User: The target is methylthioribose kinase from Bacillaceae: MIQRFILLGEGYTDLYELFEIARTNQRRLLRLVQLDTVISGQKKSSLVVILQPAEPGKLMPLYLSLEGVYPPEEKETERYQLFEQLSHELDAPIHRLEVKPSADFNELELYFQYVIGVLRLNRFIPPLQ

The starting antibody Fv is: VH: QVQLQESGPGLVKPSETLSLTCTVSGFSVSDAYLHWVRQAPGKGLEWLGVISPDRSTYYNTPFTSRLTISVDTSKNQFSLKLSSVTAADTAVYYCARGQNGKFDHWGQGTLVTVSS VL: EIVLTQSPDFQSVTPKEKVTITCRASQSVSSALHWYQQKPDQSPKLLIKHASELESGIPSRFSGSGSGTDFTLTINSLEAEDAATYYCQQGWSYLKTFGQGTKLEIK

The two are predicted to dock like this:
């Protein structure tokens, strides 16, 4: 089984794409994850939709909206309310983790490896095997 | 092992408040979408409402003025209160856990009769 | 509100025969349609999830099909223990709804 981040789009449309992936793949939905971090000096959250593999032993995709949203503690926003609405529609809890800023990493691939490790430690995704 | 169990009075007088508690084990009420469903004798299933992990509530339209769903995390329980009951509220009441739009675990149900 | 209409309301069936129950949604629910079995004095039990996926521990004589607005539950070679009421339920909207139910009796 391969666990890999799939970075969605550029700009603001990535959030809409993320939510559509969750809705249209509801039967495979493993977890909704909110990664609390710092983006451009502001407390923000990246959002992840994790799906079970389409076929046993194949890719477990972690769809990522990296640009993020303000968490409710920082600011009430329509974008976060849409994420909460998705959670309600799917009866799928939002799981929150604090992670280092992506800017601390020289390459985005290293950041993805770091976050996958954190997700495994917190049992949000299965361990390697 | 995931389990849900309803408890509360089996008899409630008209105009009073019906109050039920669902005790859960095998998961935390703080981590799940928790639903109430009822079934009048000889009738079908009727969805009443849900409470989310963030304690937001959503109620079926006929019940918005009378229904309250709440959570007690210290006891790992969630509750239903239905005010101003009539004989039409006589039913078996089920608690259920929601997952990905479906009800994967149900309580055994408890009959509540509304009668003088 | 998404209305689910089942057909038939009631069916009396000979053991070993094939049974088909339909569920029609008032608008598309994609594959977010689930089937439950309820025996007398018992809570509902999930049979089929996401239109066609069999729940763990459910006999393979049960199957589901459909997408969008039209869905079918099939019982191949009916057993006596399958006498029950069957409900469809949509999980597309946060306002969950059930079909009116289909009662199966064994001749």

Advisor: Every structure and binding outcome here is a computer prediction, not a measurement.

User: The first candidate is L:G91F (each chain is numbered sequentially, with H: for heavy, L: for light and no prefix for the target). The glycine's backbone hydrogen-bonds to Q26. Is this variant predicted to bind less well than its parent, the starting design?

Advisor: Yes, less well. No reliable pose emerges, so the new contacts are unknown. There may be no room for a ring so near Q26.

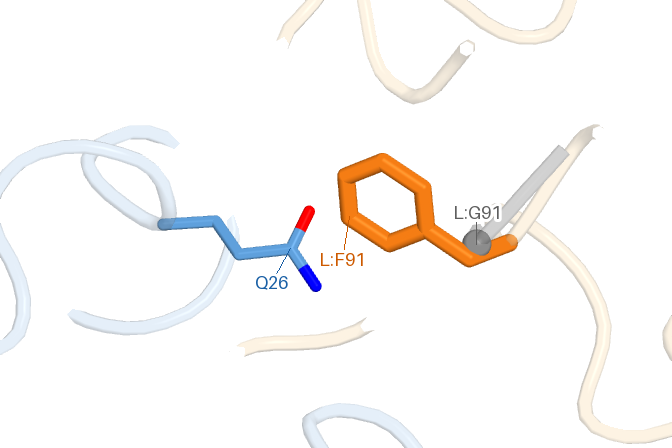
L:G91F overlaid on the parent's pose near Q26, with the old residue gray, the new one orange and the target blue. These views use one predicted model apiece and draw its polar contacts as dashes; the discussion ignores those that don't recur across predictions.

User: H:N100 hydrogen-bonds to Q26, L29 and L90. Is H:N100I predicted to be favourable or unfavourable?

Advisor: Unfavourable, and the antibody's placement becomes uncertain. Isoleucine cannot reproduce the amide's bond to the L29 backbone, which may help anchor this loop.

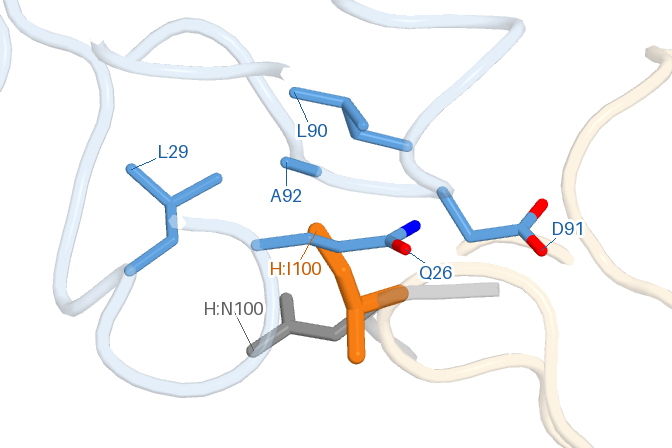
H:N100I overlaid on the parent's pose near Q26, L29 and L90.

User: H:Y33 hydrogen-bonds to S87 and H88 and lies against both, plus D91, A92 and P93. Is H:Y33Q expected to outperform the parent?

Advisor: No, it is expected to underperform, with no dependable pose. Glutamine can hydrogen-bond, but probably cannot cover this patch as a flat ring does.

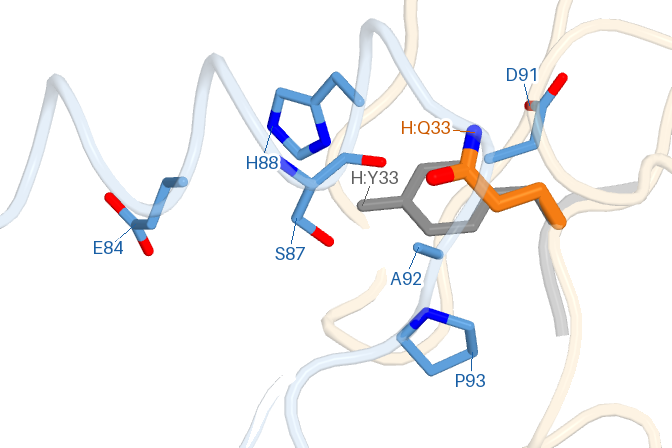
H:Y33Q overlaid on the parent's pose near S87, H88 and P93.

User: H:Y58 rests against H88 and hydrogen-bonds to it. With H:Y58R, is binding predicted to drop?

Advisor: No, it is predicted to rise, and this candidate becomes the parent. Arginine still rests against H88, which now hydrogen-bonds to H:S56 instead of H:Y58 and H:Y33. A positive charge plausibly suits this helix, with E84 nearby, although no salt bridge appears.

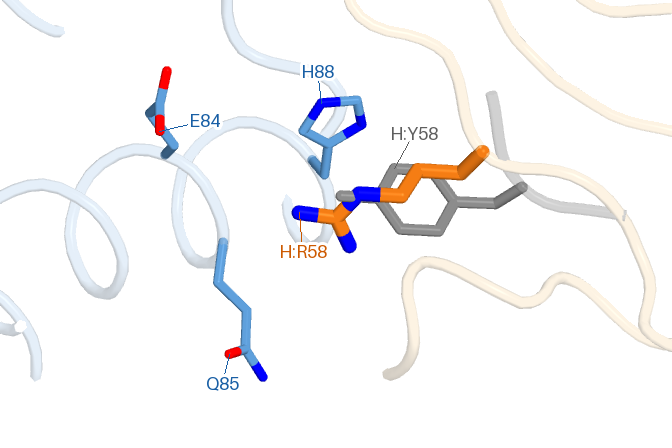
H:Y58R beside E84, Q85 and H88.

User: H:Y33 retains its packing and its bond to S87. Does H:Y33F favour or disfavour predicted binding?

Advisor: It favours it, and is carried forward. Phenylalanine covers the same patch without the S87 bond, suggesting that the ring matters and the hydroxyl is dispensable. Elsewhere, L:Y94 gains contact with Q85, while the H:N100 backbone loses its bond to Q26.

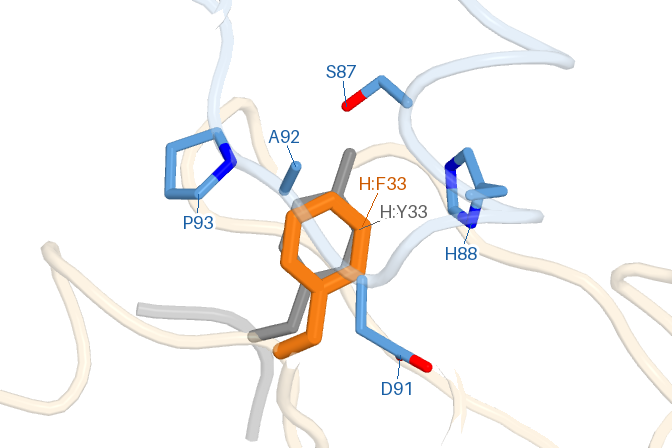
H:Y33F among S87, H88, D91, A92 and P93.

User: L:Y94 now lies along Q85, H88 and E89. Good or bad for modelled binding: L:Y94N?

Advisor: Very bad. Asparagine still meets H88 and E89 but misses Q85, and the H:G101 backbone loses a hydrogen bond to D91. The smaller side chain probably covers too little of the helix.

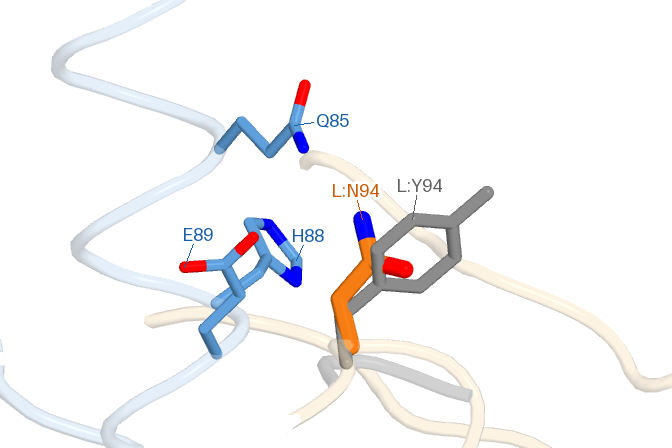
L:Y94N beside Q85, H88 and E89.

User: L:W92 sits against R23 and T24. Is the L:W92D candidate predicted to bind less well than the parent?

Advisor: Yes, far less well. Aspartate leaves both residues and only grazes E89. The salt bridge from L:K96 to D91 also goes, as do the contacts of H:G101 with D91 and L:Y94 with Q85. Removing the large indole ring may unsettle the wider interface.

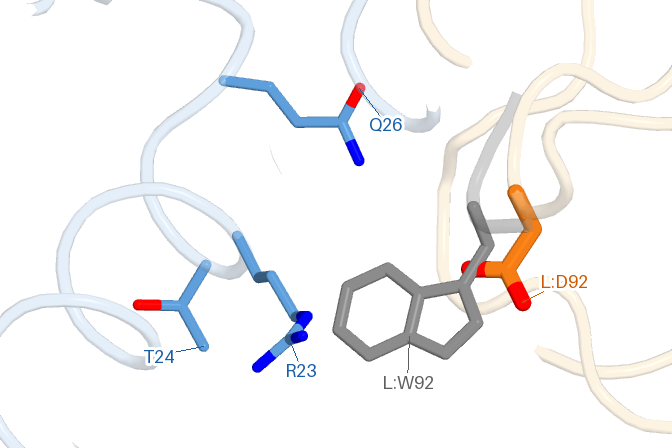
L:W92D with R23, T24 and Q26.

User: H:D31 only brushes P93. Is H:D31G favourable or unfavourable in the predictions?

Advisor: Unfavourable. Glycine makes the same marginal contact, so the contacts do not explain the result.

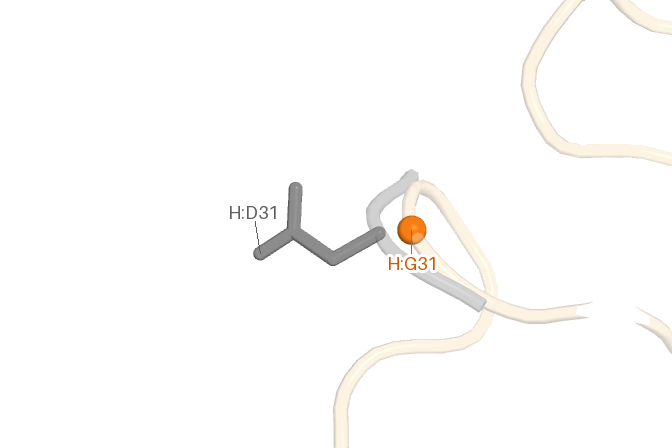
H:D31G, with no target residue near enough to draw.

User: H:D54 sits close to E84, another negative charge. Would you say H:D54S outperforms the parent in computed binding?

Advisor: Yes, it does, and the substitution joins the parent. Serine hardly contacts E84, so the gain probably comes from relieving repulsion. A substitution can help without adding a bond.

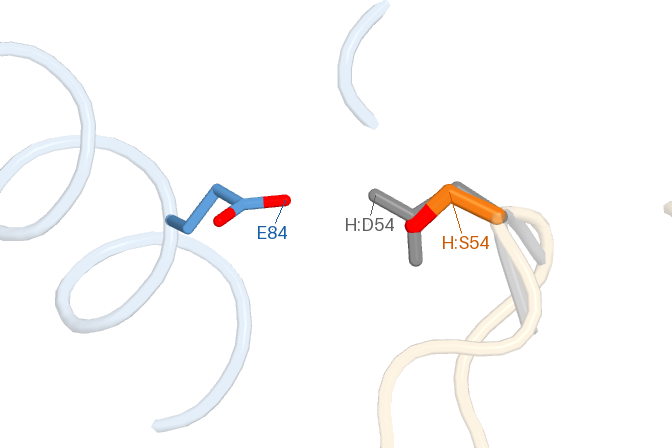
H:D54S beside E84.

User: Suppose L:W92E replaces the tryptophan lying against R23 and T24. Is binding predicted to drop?

Advisor: Yes, it is predicted to drop. Glutamate merely skims E89, L:Y94 loses Q85, and L:K96 loses its bond to the H88 backbone. An acid might seem a natural partner for R23, but no salt bridge appears to offset the lost packing.

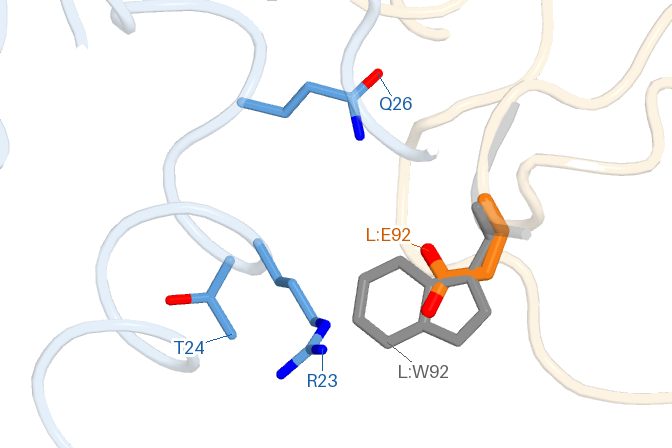
L:W92E with R23, T24 and Q26.

User: Does L:W92N, putting a neutral amide in place of that ring by R23 and T24, favour or disfavour modelled binding?

Advisor: It disfavours it. Asparagine finds no lasting partner. H:N100 gains a bond to the L29 backbone, but L:Y94 loses Q85 and E89, and L:K96 loses H88. Negative charge therefore seems not to be the only problem at this position.

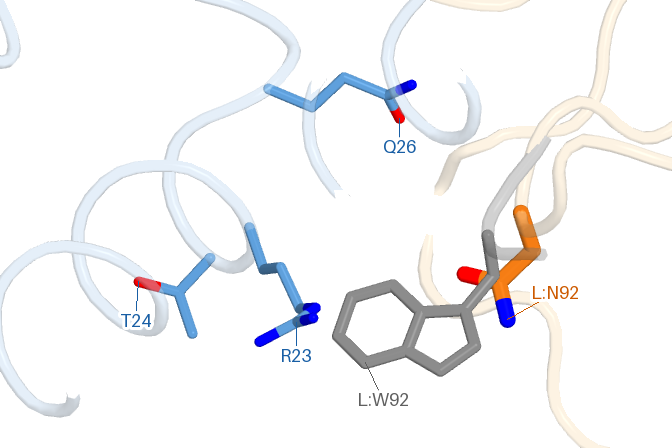
L:W92N with R23, T24 and Q26.

User: L:K96 hydrogen-bonds to the backbones of H88 and E89 and forms a salt bridge with D91. Is L:K96N good or bad for predicted binding?

Advisor: Bad, by a large margin. Asparagine holds none of these contacts. It lacks the charge to pair with D91 and is probably too short to reach the carbonyls at the helix's end.

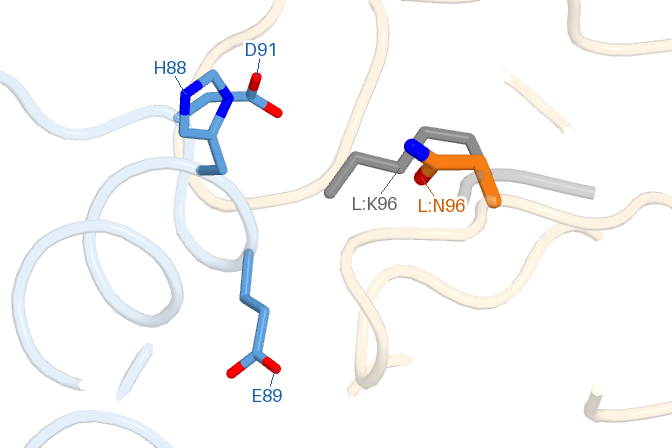
L:K96N with H88, E89 and D91.

User: Consider L:W92D again, now that the parent carries H:D54S. The tryptophan still covers R23 and T24. Is this candidate expected to bind less well?

Advisor: Yes, again far less well. Aspartate has only glancing contact with E89, and L:Y94 loses Q85 and E89. H:N100 rearranges its bonding to Q26 and gains bonds to L29 and D91, apparently too little to compensate for the missing indole.

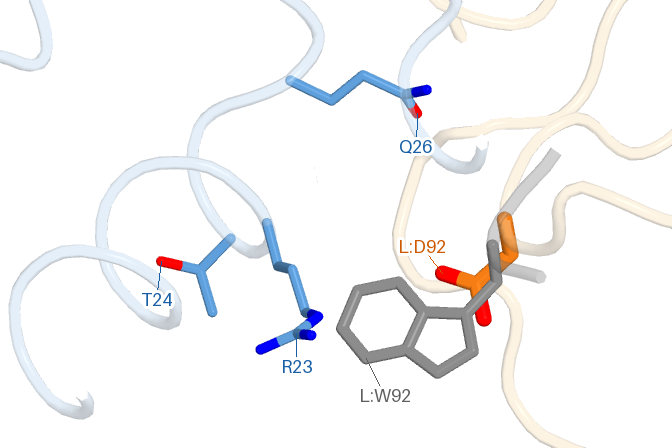
L:W92D in the H:D54S parent, with R23, T24 and Q26.

User: L:W92Y swaps the ring against R23 and T24 for another aromatic. Is the prediction favourable or unfavourable?

Advisor: Unfavourable. Tyrosine also gives up that packing and scarcely reaches E89. Taken together, the substitutions here suggest that tryptophan's particular size and shape matter, beyond simply being aromatic.

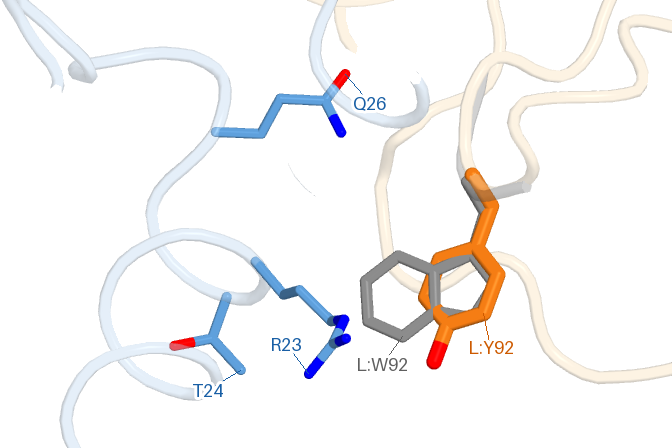
L:W92Y with R23, T24 and Q26.

User: H:S52 makes only faint contact with H88. Is H:S52V predicted to outperform the parent?

Advisor: No, it is predicted to fall far short, and no trustworthy pose is found. Branched, nonpolar valine may crowd H88 or distort its own loop, though serine's faint contact does little to explain so large a loss.

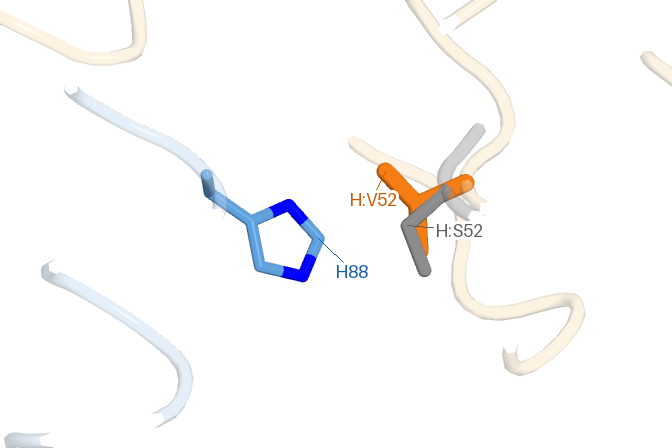
H:S52V overlaid on the parent's pose near H88.

User: H:F33 covers S87, H88, D91, A92 and P93. Assuming H:F33D is introduced, does predicted binding drop?

Advisor: Yes, steeply, and the complex cannot be placed with confidence. Like glutamine, aspartate removes the ring, and its charge may also repel D91.

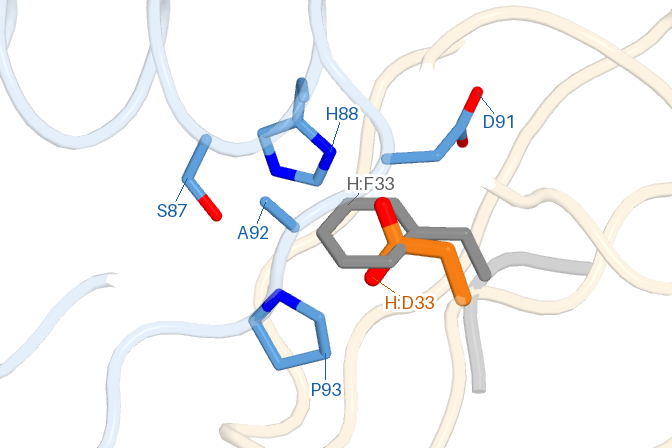
H:F33D overlaid on the parent's pose near H88, D91 and P93.

User: L:K96 holds D91 and the backbones of H88 and E89. Does L:K96R favour or disfavour computed binding?

Advisor: It favours it, so this substitution is kept. Arginine preserves those bonds and also presses against E89. The L:W92 backbone gains a hydrogen bond to R23, while H:G101 loses its backbone bond to L90. The broad guanidinium group probably adds contact surface while retaining the charge that asparagine lacks.

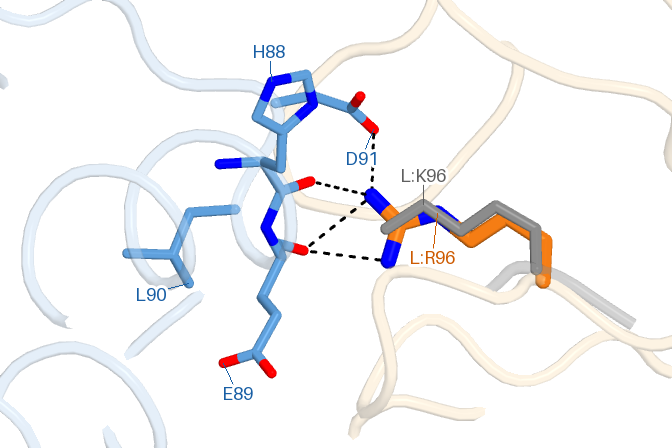
L:K96R among H88, E89, L90 and D91.

User: Which design ranks highest overall?

Advisor: The one carrying H:Y33F+H:D54S+H:Y58R+L:K96R, which has a confidently modelled interface and is predicted to bind far better than the start: VH: QVQLQESGPGLVKPSETLSLTCTVSGFSVSDAFLHWVRQAPGKGLEWLGVISPSRSTRYNTPFTSRLTISVDTSKNQFSLKLSSVTAADTAVYYCARGQNGKFDHWGQGTLVTVSS VL: EIVLTQSPDFQSVTPKEKVTITCRASQSVSSALHWYQQKPDQSPKLLIKHASELESGIPSRFSGSGSGTDFTLTINSLEAEDAATYYCQQGWSYLRTFGQGTKLEIK

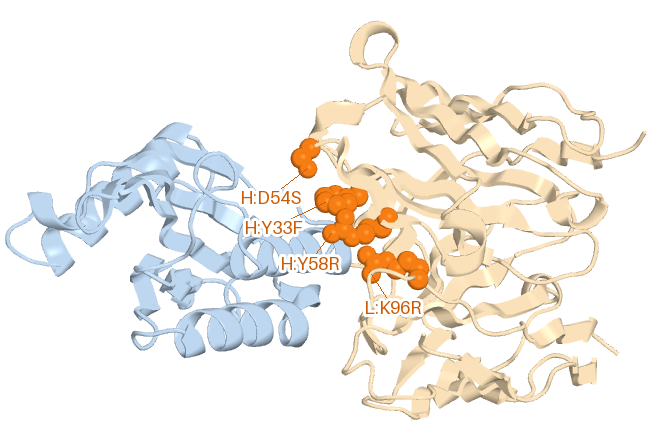
The whole final complex, with the target pale blue, the binder pale orange and side chains that differ from the start as orange spheres.

User: What does this target want from a binder?

Advisor: The predictions favour aromatic cover on and beside its helices: phenylalanine at H:33 over S87, H88 and D91 to P93, tyrosine at L:94 along Q85, H88 and E89, and tryptophan at L:92 against R23 and T24.

They also favour complementing the acidic stretch from E84 to D91, with arginine at L:96 pairing with D91 and the nearby backbone, arginine at H:58 against H88, and neutral serine at H:54. H:N100 supplies hydrogen bonds to the target's backbone. Supporting contacts, untested by substitution, include H:H35 with D91, H:S56 with E84 and H88, and L:E53 with R27.

The predictions argue against trading those rings for acids or amides, placing an acid beside E84, or removing the long positive side chain at L:96. They also favour keeping L:G91 and H:S52 small and leaving H:D31 in place, since a residue with little contact is not necessarily free to change.